# Nanobody substitutions at the surface of glutaredoxin-2

The target was mitochondrial glutaredoxin-2 from Eleutherozoa: MASAARQLVKELITKNKVMVFSKSYCPFCMQAKSVLRQAGVQDMGVMELEQRSDGNTIQSIVKEMTGNSTVPSVFIDHKFVGGSSDVQDKFDSGELSRLLQQLGIVKQDA

The starting nanobody was: QVQLQESGGGLVQAGGSLRLSCAVSGISVSRSILYWYRQAPGKQRELVAIIFIDGTTAYADSAKGRFTISRDNTKNTVYLQMDNLKPEDTAVYYCNANHRGRNYWGQGTQVTVSS

Predicted complex (target, then binder):
Amino acid sequence: MASAARQLVKELITKNKVMVFSKSYCPFCMQAKSVLRQAGVQDMGVMELEQRSDGNTIQSIVKEMTGNSTVPSVFIDHKFVGGSSDVQDKFDSGELSRLLQQLGIVKQDA
Amino acid sequence: QVQLQESGGGLVQAGGSLRLSCAVSGISVSRSILYWYRQAPGKQRELVAIIFIDGTTAYADSAKGRFTISRDNTKNTVYLQMDNLKPEDTAVYYCNANHRGRNYWGQGTQVTVSS
């Protein structure tokens, strides 16, 4: 049911400091996850939508919540960041590393 | 020009209630993800509540059952109803709007809960 899937999405976003809605074979999803790991994220929430029977429903719910109809959809500190290019831009500018350090997600020296 | 203005903070006794408002101009709250965050002295800023574009709400554990986020699309305003306030709720409360991936912050409103 749509309400159960919506509750799951809410819980994933609020209970993970970094959450990625992903498809495991998508190059943009692979890149976003790789960039987050390079920035020092160790405890990353990931949902691989293609591996779930309700994956299309979940992707539709994320679109309704954020306006983003594609993968990846990335949340940091529960805030919607965007997709792969948004994550890459924050990494390239140094903003991502500063945000992760401010949030205590990454230890010093990350 | 996007502006967010919080109001409704103040001094309240423990067990009391406050309603915070965040007036938004320059973007539509109906097409934005809206957040309340707070920052207590000497602590990191933390999430309190979210209202998503479709109206779905979510809360941090510290806020569940006591705080309610809502919005009025006609007034372009976001609210945080805070009930059964405790001294540990003392903080500056900030609203945030995410519109098309960009984040906009208000200047904050002080909430002080006396014991």

The site combined helical residues of the target (Arg6, Lys10 and Glu64 to Thr66) with a strand carrying Lys79, Phe80 and Val81, preceded by His78. The nanobody's CDR2 loop lay against the helices, while CDR1 and CDR3 reached the strand. Both chains are numbered sequentially, without an antibody numbering scheme, and all substitutions were in the nanobody. The structures and effects below are a model's predictions and have not been verified by measurement.

## The CDR3 and CDR2 loops

Round 1 changed glycine 101 to glutamate in CDR3, which was predicted to diminish binding sharply relative to the starting design. Gly101 had only grazed the target's Val81, and the variant had no reliable pose. Repulsion from the target's nearby Asp86 is a possible cause.

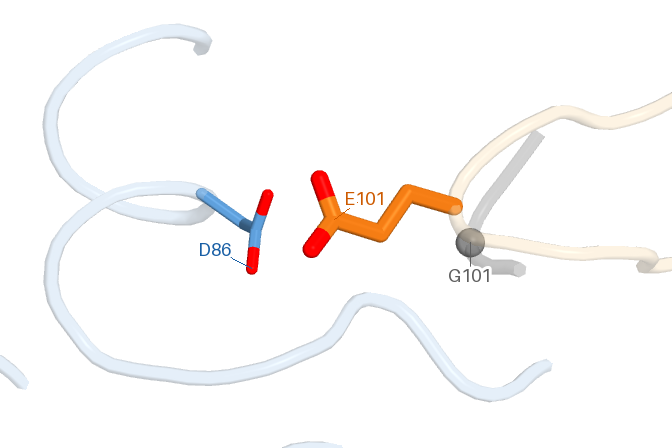
Glycine 101 to glutamate, laid onto the earlier pose near the target's Asp86, with the old side chain gray, the new one orange and target residues blue. Dashes in these pictures mark polar contacts in a single prediction; the description keeps to bonds found in a majority of the models.

Round 2 combined phenylalanine 52 to methionine in CDR2 with asparagine 98 to serine in CDR3. The pair was predicted to diminish binding greatly. Phe52 had rested on the target's Ile13 and Met65, whereas the flexible methionine reached only Met65. Ser98 kept the hydrogen bond to the target's Phe80 backbone. Losing the aromatic ring may have mattered, but neither substitution was tested alone.

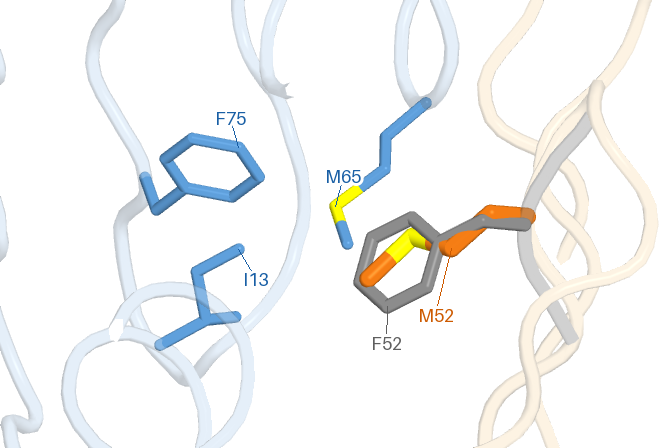
Phenylalanine 52 to methionine beside the target's Ile13, Met65 and Phe75.

In round 3, isoleucine 53 to threonine and threonine 56 to glutamate, both in CDR2, were predicted to diminish binding severely. Ile53 had lain against the target's Met65 and Thr66, with a backbone hydrogen bond to Met65, and Thr56 against Arg6, Lys10 and Met65. The more polar variant could not be placed with confidence.

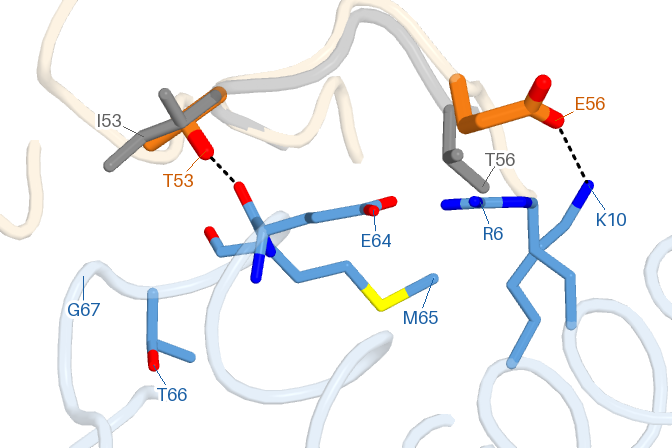
Isoleucine 53 to threonine and threonine 56 to glutamate near the target's Arg6, Lys10, Met65 and Thr66.

## CDR1 against the strand

Round 4 changed tyrosine 35 to glycine in CDR1, and was predicted to diminish binding greatly. Tyr35 had leaned on the target's Lys79 and hydrogen-bonded to the Phe80 backbone. Glycine has no side chain to do either, and no dependable pose emerged.

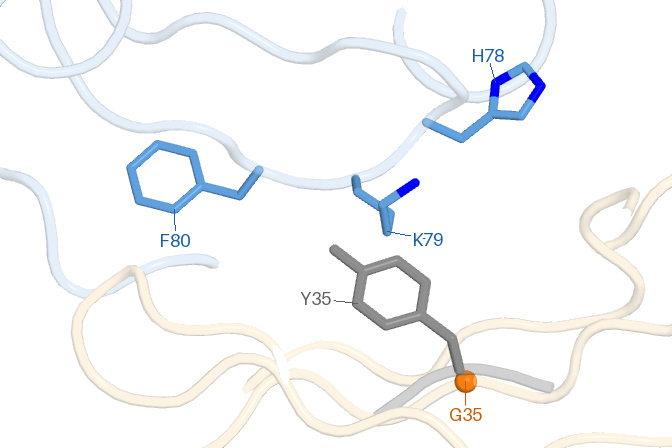
Tyrosine 35 to glycine, laid onto the earlier pose by the target's His78, Lys79 and Phe80.

Tyrosine 35 to serine, in round 5, was also predicted to diminish binding sharply. Again the pose was uncertain. Serine retains a hydroxyl but is probably too short to reach the target's strand, and it has no ring to lay along the hydrocarbon stem of Lys79.

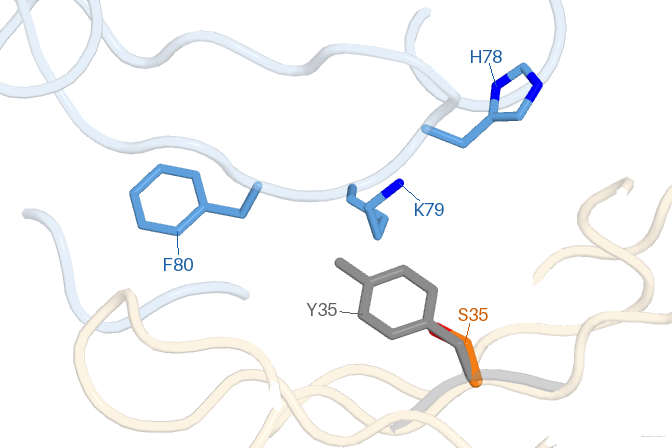
Tyrosine 35 to serine, laid onto the earlier pose by the target's His78, Lys79 and Phe80.

## CDR2 and the flanks of the site

Round 6 introduced isoleucine 53 to tyrosine and alanine 58 to tyrosine in CDR2, which together were predicted to diminish binding severely. Ile53 had fitted against the target's Met65 and Thr66, and Ala58 against Lys10. No reliable complex was obtained, perhaps because one or both rings crowded the surface.

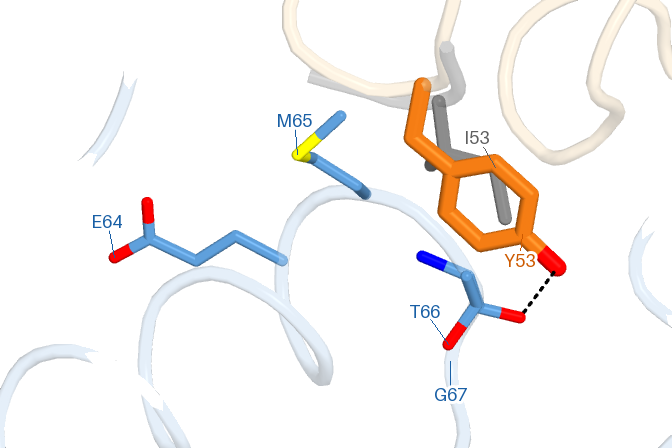
Isoleucine 53 to tyrosine beside the target's Glu64 to Gly67.

Round 7 paired aspartate 54 to glutamate with threonine 56 to valine in CDR2. These were predicted to diminish binding greatly. Asp54 had formed a salt bridge with the target's Arg6 and a backbone hydrogen bond with Glu64, despite lying close to that residue's negative charge. The variant had no settled pose. A longer acid may have upset this balance, although the loss of the Thr56 hydroxyl could also have contributed.

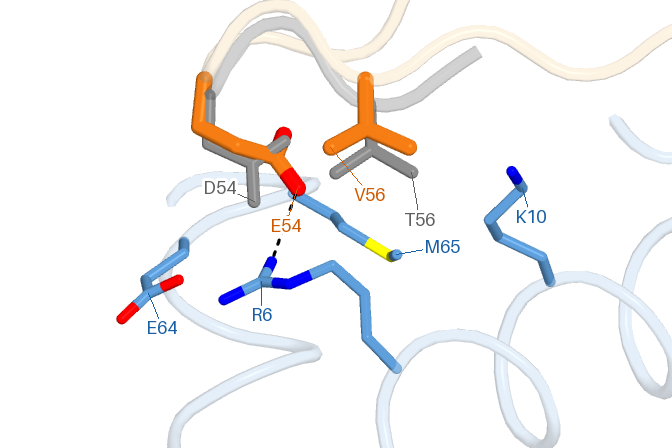
Aspartate 54 to glutamate and threonine 56 to valine near the target's Arg6, Lys10, Glu64 and Met65.

In round 8, phenylalanine 52 to tryptophan and, in CDR3, asparagine 103 to aspartate were predicted to boost binding. Trp52 kept contact with the target's Ile13 and Met65 and also reached Phe75. Asn103 had only brushed the target's Lys79 and Phe80, whereas Asp103 formed salt bridges with Lys79 and Lys90, albeit near the acidic Glu95.

Elsewhere, the nanobody's Ile50 met the target's His78 and its Asn96 hydrogen-bonded to Lys79, while its Tyr37 lost Asp77 and Lys79 and its Thr56 lost Met65. Wider hydrophobic contact and better charge pairing were both plausible contributors, and the pair was carried forward as the running best.

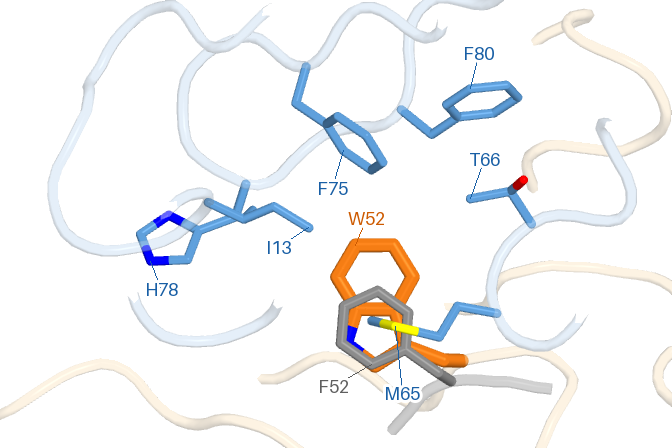
Phenylalanine 52 to tryptophan among the target's Ile13, Met65, Phe75 and Phe80.

Round 9 changed isoleucine 53 to asparagine and was predicted to diminish binding sharply against the new running best. Asn53 preserved the contacts with the target's Met65 and Thr66 and even added a hydrogen bond to the Thr66 backbone. That bond apparently could not repay the loss of a nonpolar side chain.

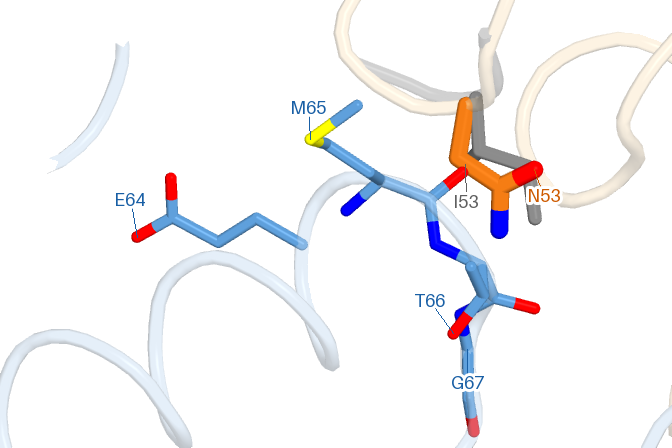
Isoleucine 53 to asparagine beside the target's Glu64 to Gly67.

Alanine 58 to leucine, in round 10, was predicted to boost binding. In the running best, Ala58 no longer had a steady partner, but the longer leucine reached the target's His78. Covering that ring probably accounted for the gain, even though the nanobody's Trp52 lost contact with the target's Ile13. Leu58 joined the running best.

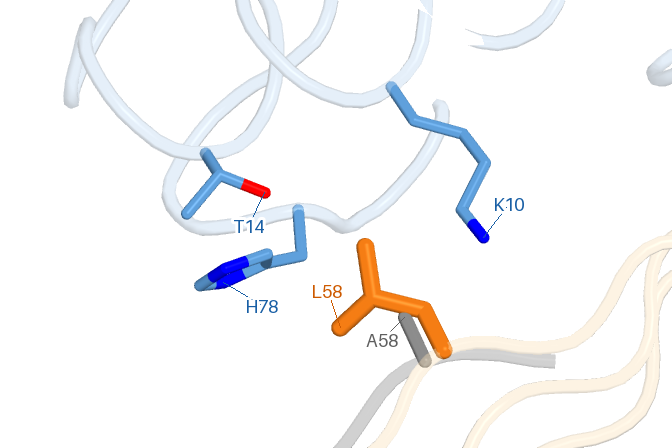
Alanine 58 to leucine near the target's Lys10, Thr14 and His78.

## CDR1 with the neighbouring loops

Round 11 combined tyrosine 35 to lysine with isoleucine 53 to threonine, and the variant was predicted to diminish binding severely. It yielded no trustworthy pose. A positive charge at position 35 might repel the target's Lys79, while threonine offered less nonpolar surface to Met65. The effects could not be separated.

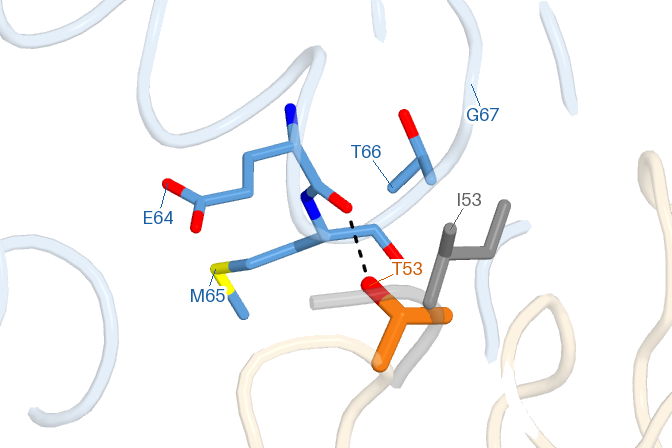
Isoleucine 53 to threonine beside the target's Glu64 to Gly67.

In round 12, tyrosine 35 to tryptophan and leucine 58 to isoleucine were predicted to diminish binding greatly. Trp35 touched the target's His78 and Lys79 but lacked the hydrogen bond to Phe80, and Ile58 contacted Lys10 instead of His78. The nanobody's Asn96 also lost its bond to Lys79, although its Trp52 gained the target's Ile13 and Thr66. The altered shapes seemed to fit less well around the strand.

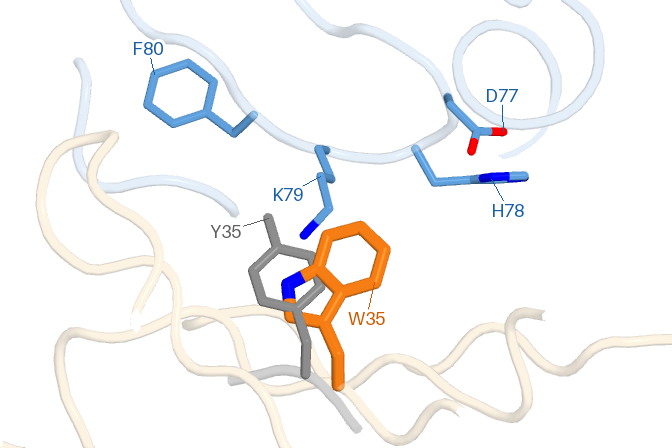
Tyrosine 35 to tryptophan beside the target's Asp77 to Phe80.

Round 13 paired tyrosine 35 to tryptophan with aspartate 54 to histidine. This too was predicted to diminish binding sharply. The model found no convincing pose. Histidine lacks the negative charge that had paired with the target's Arg6, but the bulkier ring at position 35 was also a possible cause.

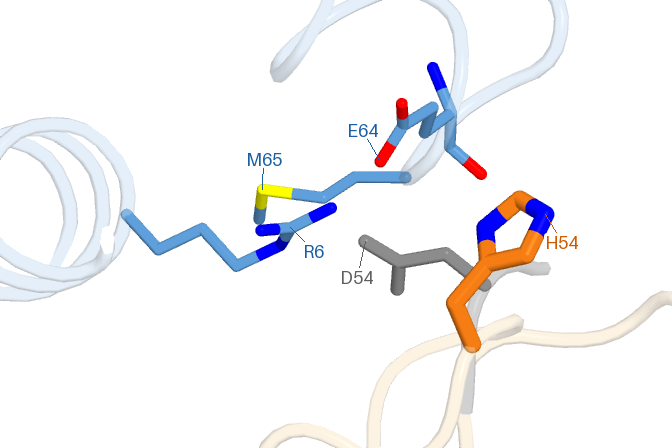
Aspartate 54 to histidine near the target's Arg6, Glu64 and Met65.

Tyrosine 35 to phenylalanine and glycine 101 to glutamine, in round 14, left predicted binding about the same. Phe35 stayed on the target's Lys79 without the hydrogen bond to Phe80. Gln101 settled against the target's Phe80, Val81 and Asp86, of which glycine had skimmed only the last two. The nanobody's Tyr37 regained Lys79, and its Ile33 lost Phe80.

Gains may have offset losses, or the ring at position 35 may matter more than its hydroxyl. The tolerance of neutral glutamine also fitted charge as the difficulty in round 1. Neither substitution was kept.

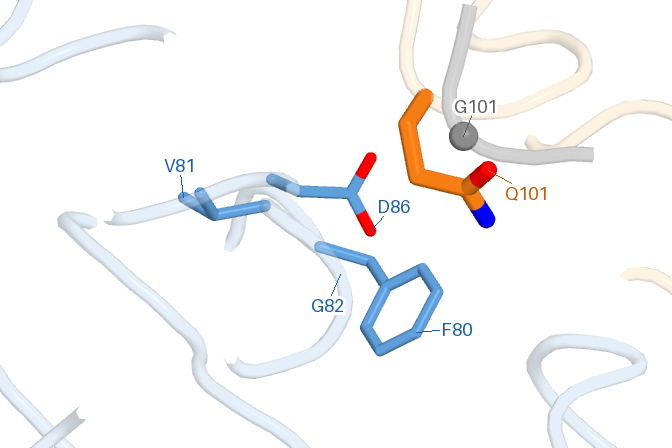
Glycine 101 to glutamine beside the target's Phe80, Val81, Gly82 and Asp86.

Round 15 changed arginine 31 to lysine in CDR1, with essentially no effect on predicted binding. Neither side chain made steady contact with the target, and the charge was conserved. The running best retained arginine.

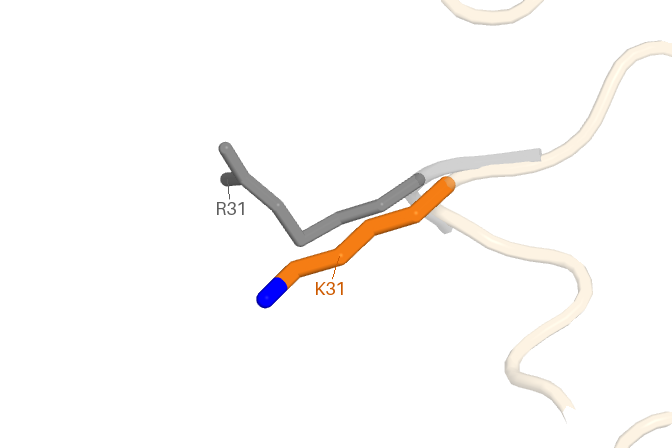
Arginine 31 to lysine, with no target residue close enough to be drawn.

## CDR2 between the helices and His78

In round 16, aspartate 54 to glycine and leucine 58 to valine were predicted to diminish binding greatly. Gly54 retained the backbone hydrogen bond to the target's Glu64 but lost the Arg6 salt bridge and the packing against Glu64 and Met65. Val58 touched Lys10 rather than His78. Either shortened side chain could have caused the decline.

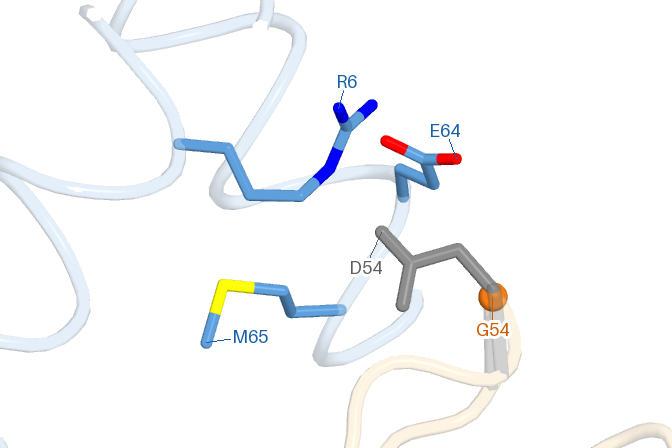
Aspartate 54 to glycine near the target's Arg6, Glu64 and Met65.

Round 17 tested isoleucine 53 to threonine alone, and it was predicted to diminish binding sharply. Thr53 kept the backbone bond and the contact with the target's Thr66, but traded packing on Met65 for a further hydrogen bond to its backbone. The nanobody's Thr56 also slipped off the target's Lys10. As with asparagine, a polar bond appeared to be a poor replacement for hydrophobic contact.

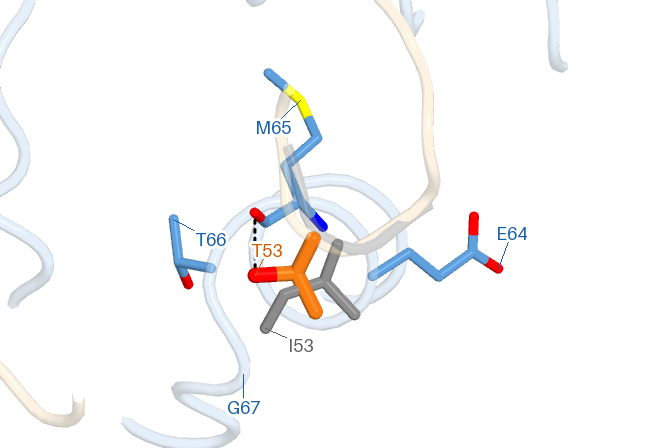
Isoleucine 53 to threonine, made singly, beside the target's Glu64 to Gly67.

Round 18 combined threonine 56 to serine with histidine 99 to leucine in CDR3, and the pair was predicted to boost binding. Thr56 had hydrogen-bonded to the target's Arg6 and pressed on Arg6 and Lys10, which Ser56 merely grazed. Position 99 had no steady partner before or after. These contacts did not explain the gain, although the nanobody's Tyr37 now packed against the target's Lys79 and hydrogen-bonded to it. Both substitutions entered the running best.

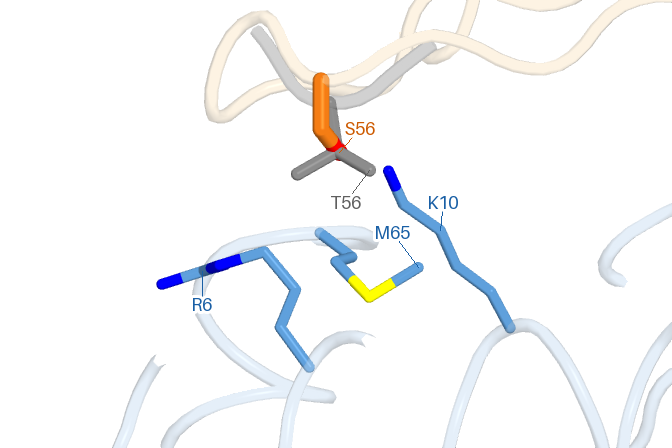
Threonine 56 to serine near the target's Arg6, Lys10 and Met65.

In round 19, tryptophan 52 to phenylalanine and leucine 58 to glutamate made little difference to predicted binding. Either ring at position 52 rested on the target's Met65, while Glu58 exchanged the His78 contact for a salt bridge with Lys10. The charge pair may have compensated for the lost packing. The running best was unchanged.

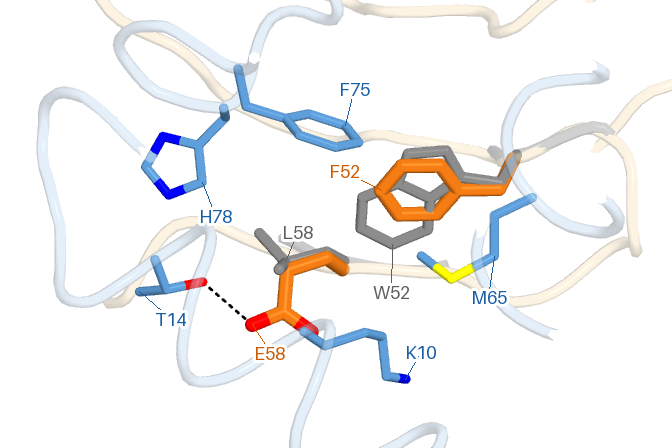
Tryptophan 52 to phenylalanine and leucine 58 to glutamate near the target's Lys10, Met65, Phe75 and His78.

## The resulting complex

The best design overall came from round 18 and carried Trp52, Ser56, Leu58, Leu99 and Asp103. It was predicted to bind far better than the starting nanobody, with a confidently modelled interface.

Its sequence was: QVQLQESGGGLVQAGGSLRLSCAVSGISVSRSILYWYRQAPGKQRELVAIIWIDGSTLYADSAKGRFTISRDNTKNTVYLQMDNLKPEDTAVYYCNANLRGRDYWGQGTQVTVSS

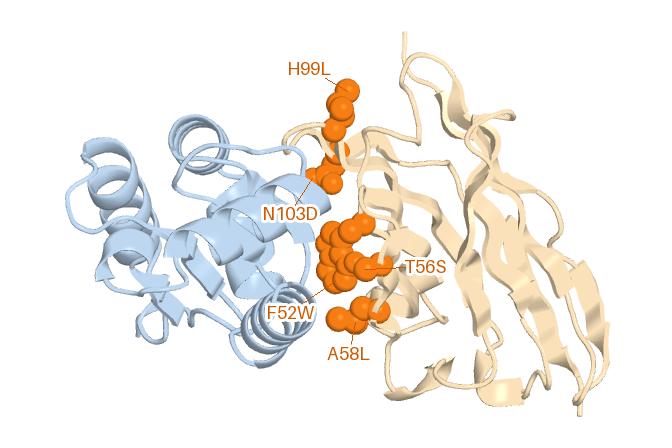
The whole final complex, with the target pale blue, the nanobody pale orange and side chains that differ from the start as orange spheres.

## What the target favors in a binder

Around the target's Met65, the predictions favored an aromatic residue at binder position 52 and isoleucine at 53, where polar replacements fared poorly despite extra hydrogen bonds. They also favored keeping Asp54 opposite the target's Arg6, although its replacements were tested only in pairs. Leucine at 58 suited the target's His78, and glutamate facing Lys10 was a possible alternative. Variants with isoleucine, valine or tyrosine there did badly, always alongside another substitution.

On the strand, the target's Lys79 was best served by a tyrosine-sized ring at binder position 35, supported by Tyr37, Asn96 and an acidic residue at 103. The binder's Tyr35 and Asn98 supplied hydrogen bonds to the target's Phe80 backbone. The predictions disfavored small residues at 35 and an acid at 101 near the target's Asp86, and no variant with lysine or tryptophan at 35 fared well.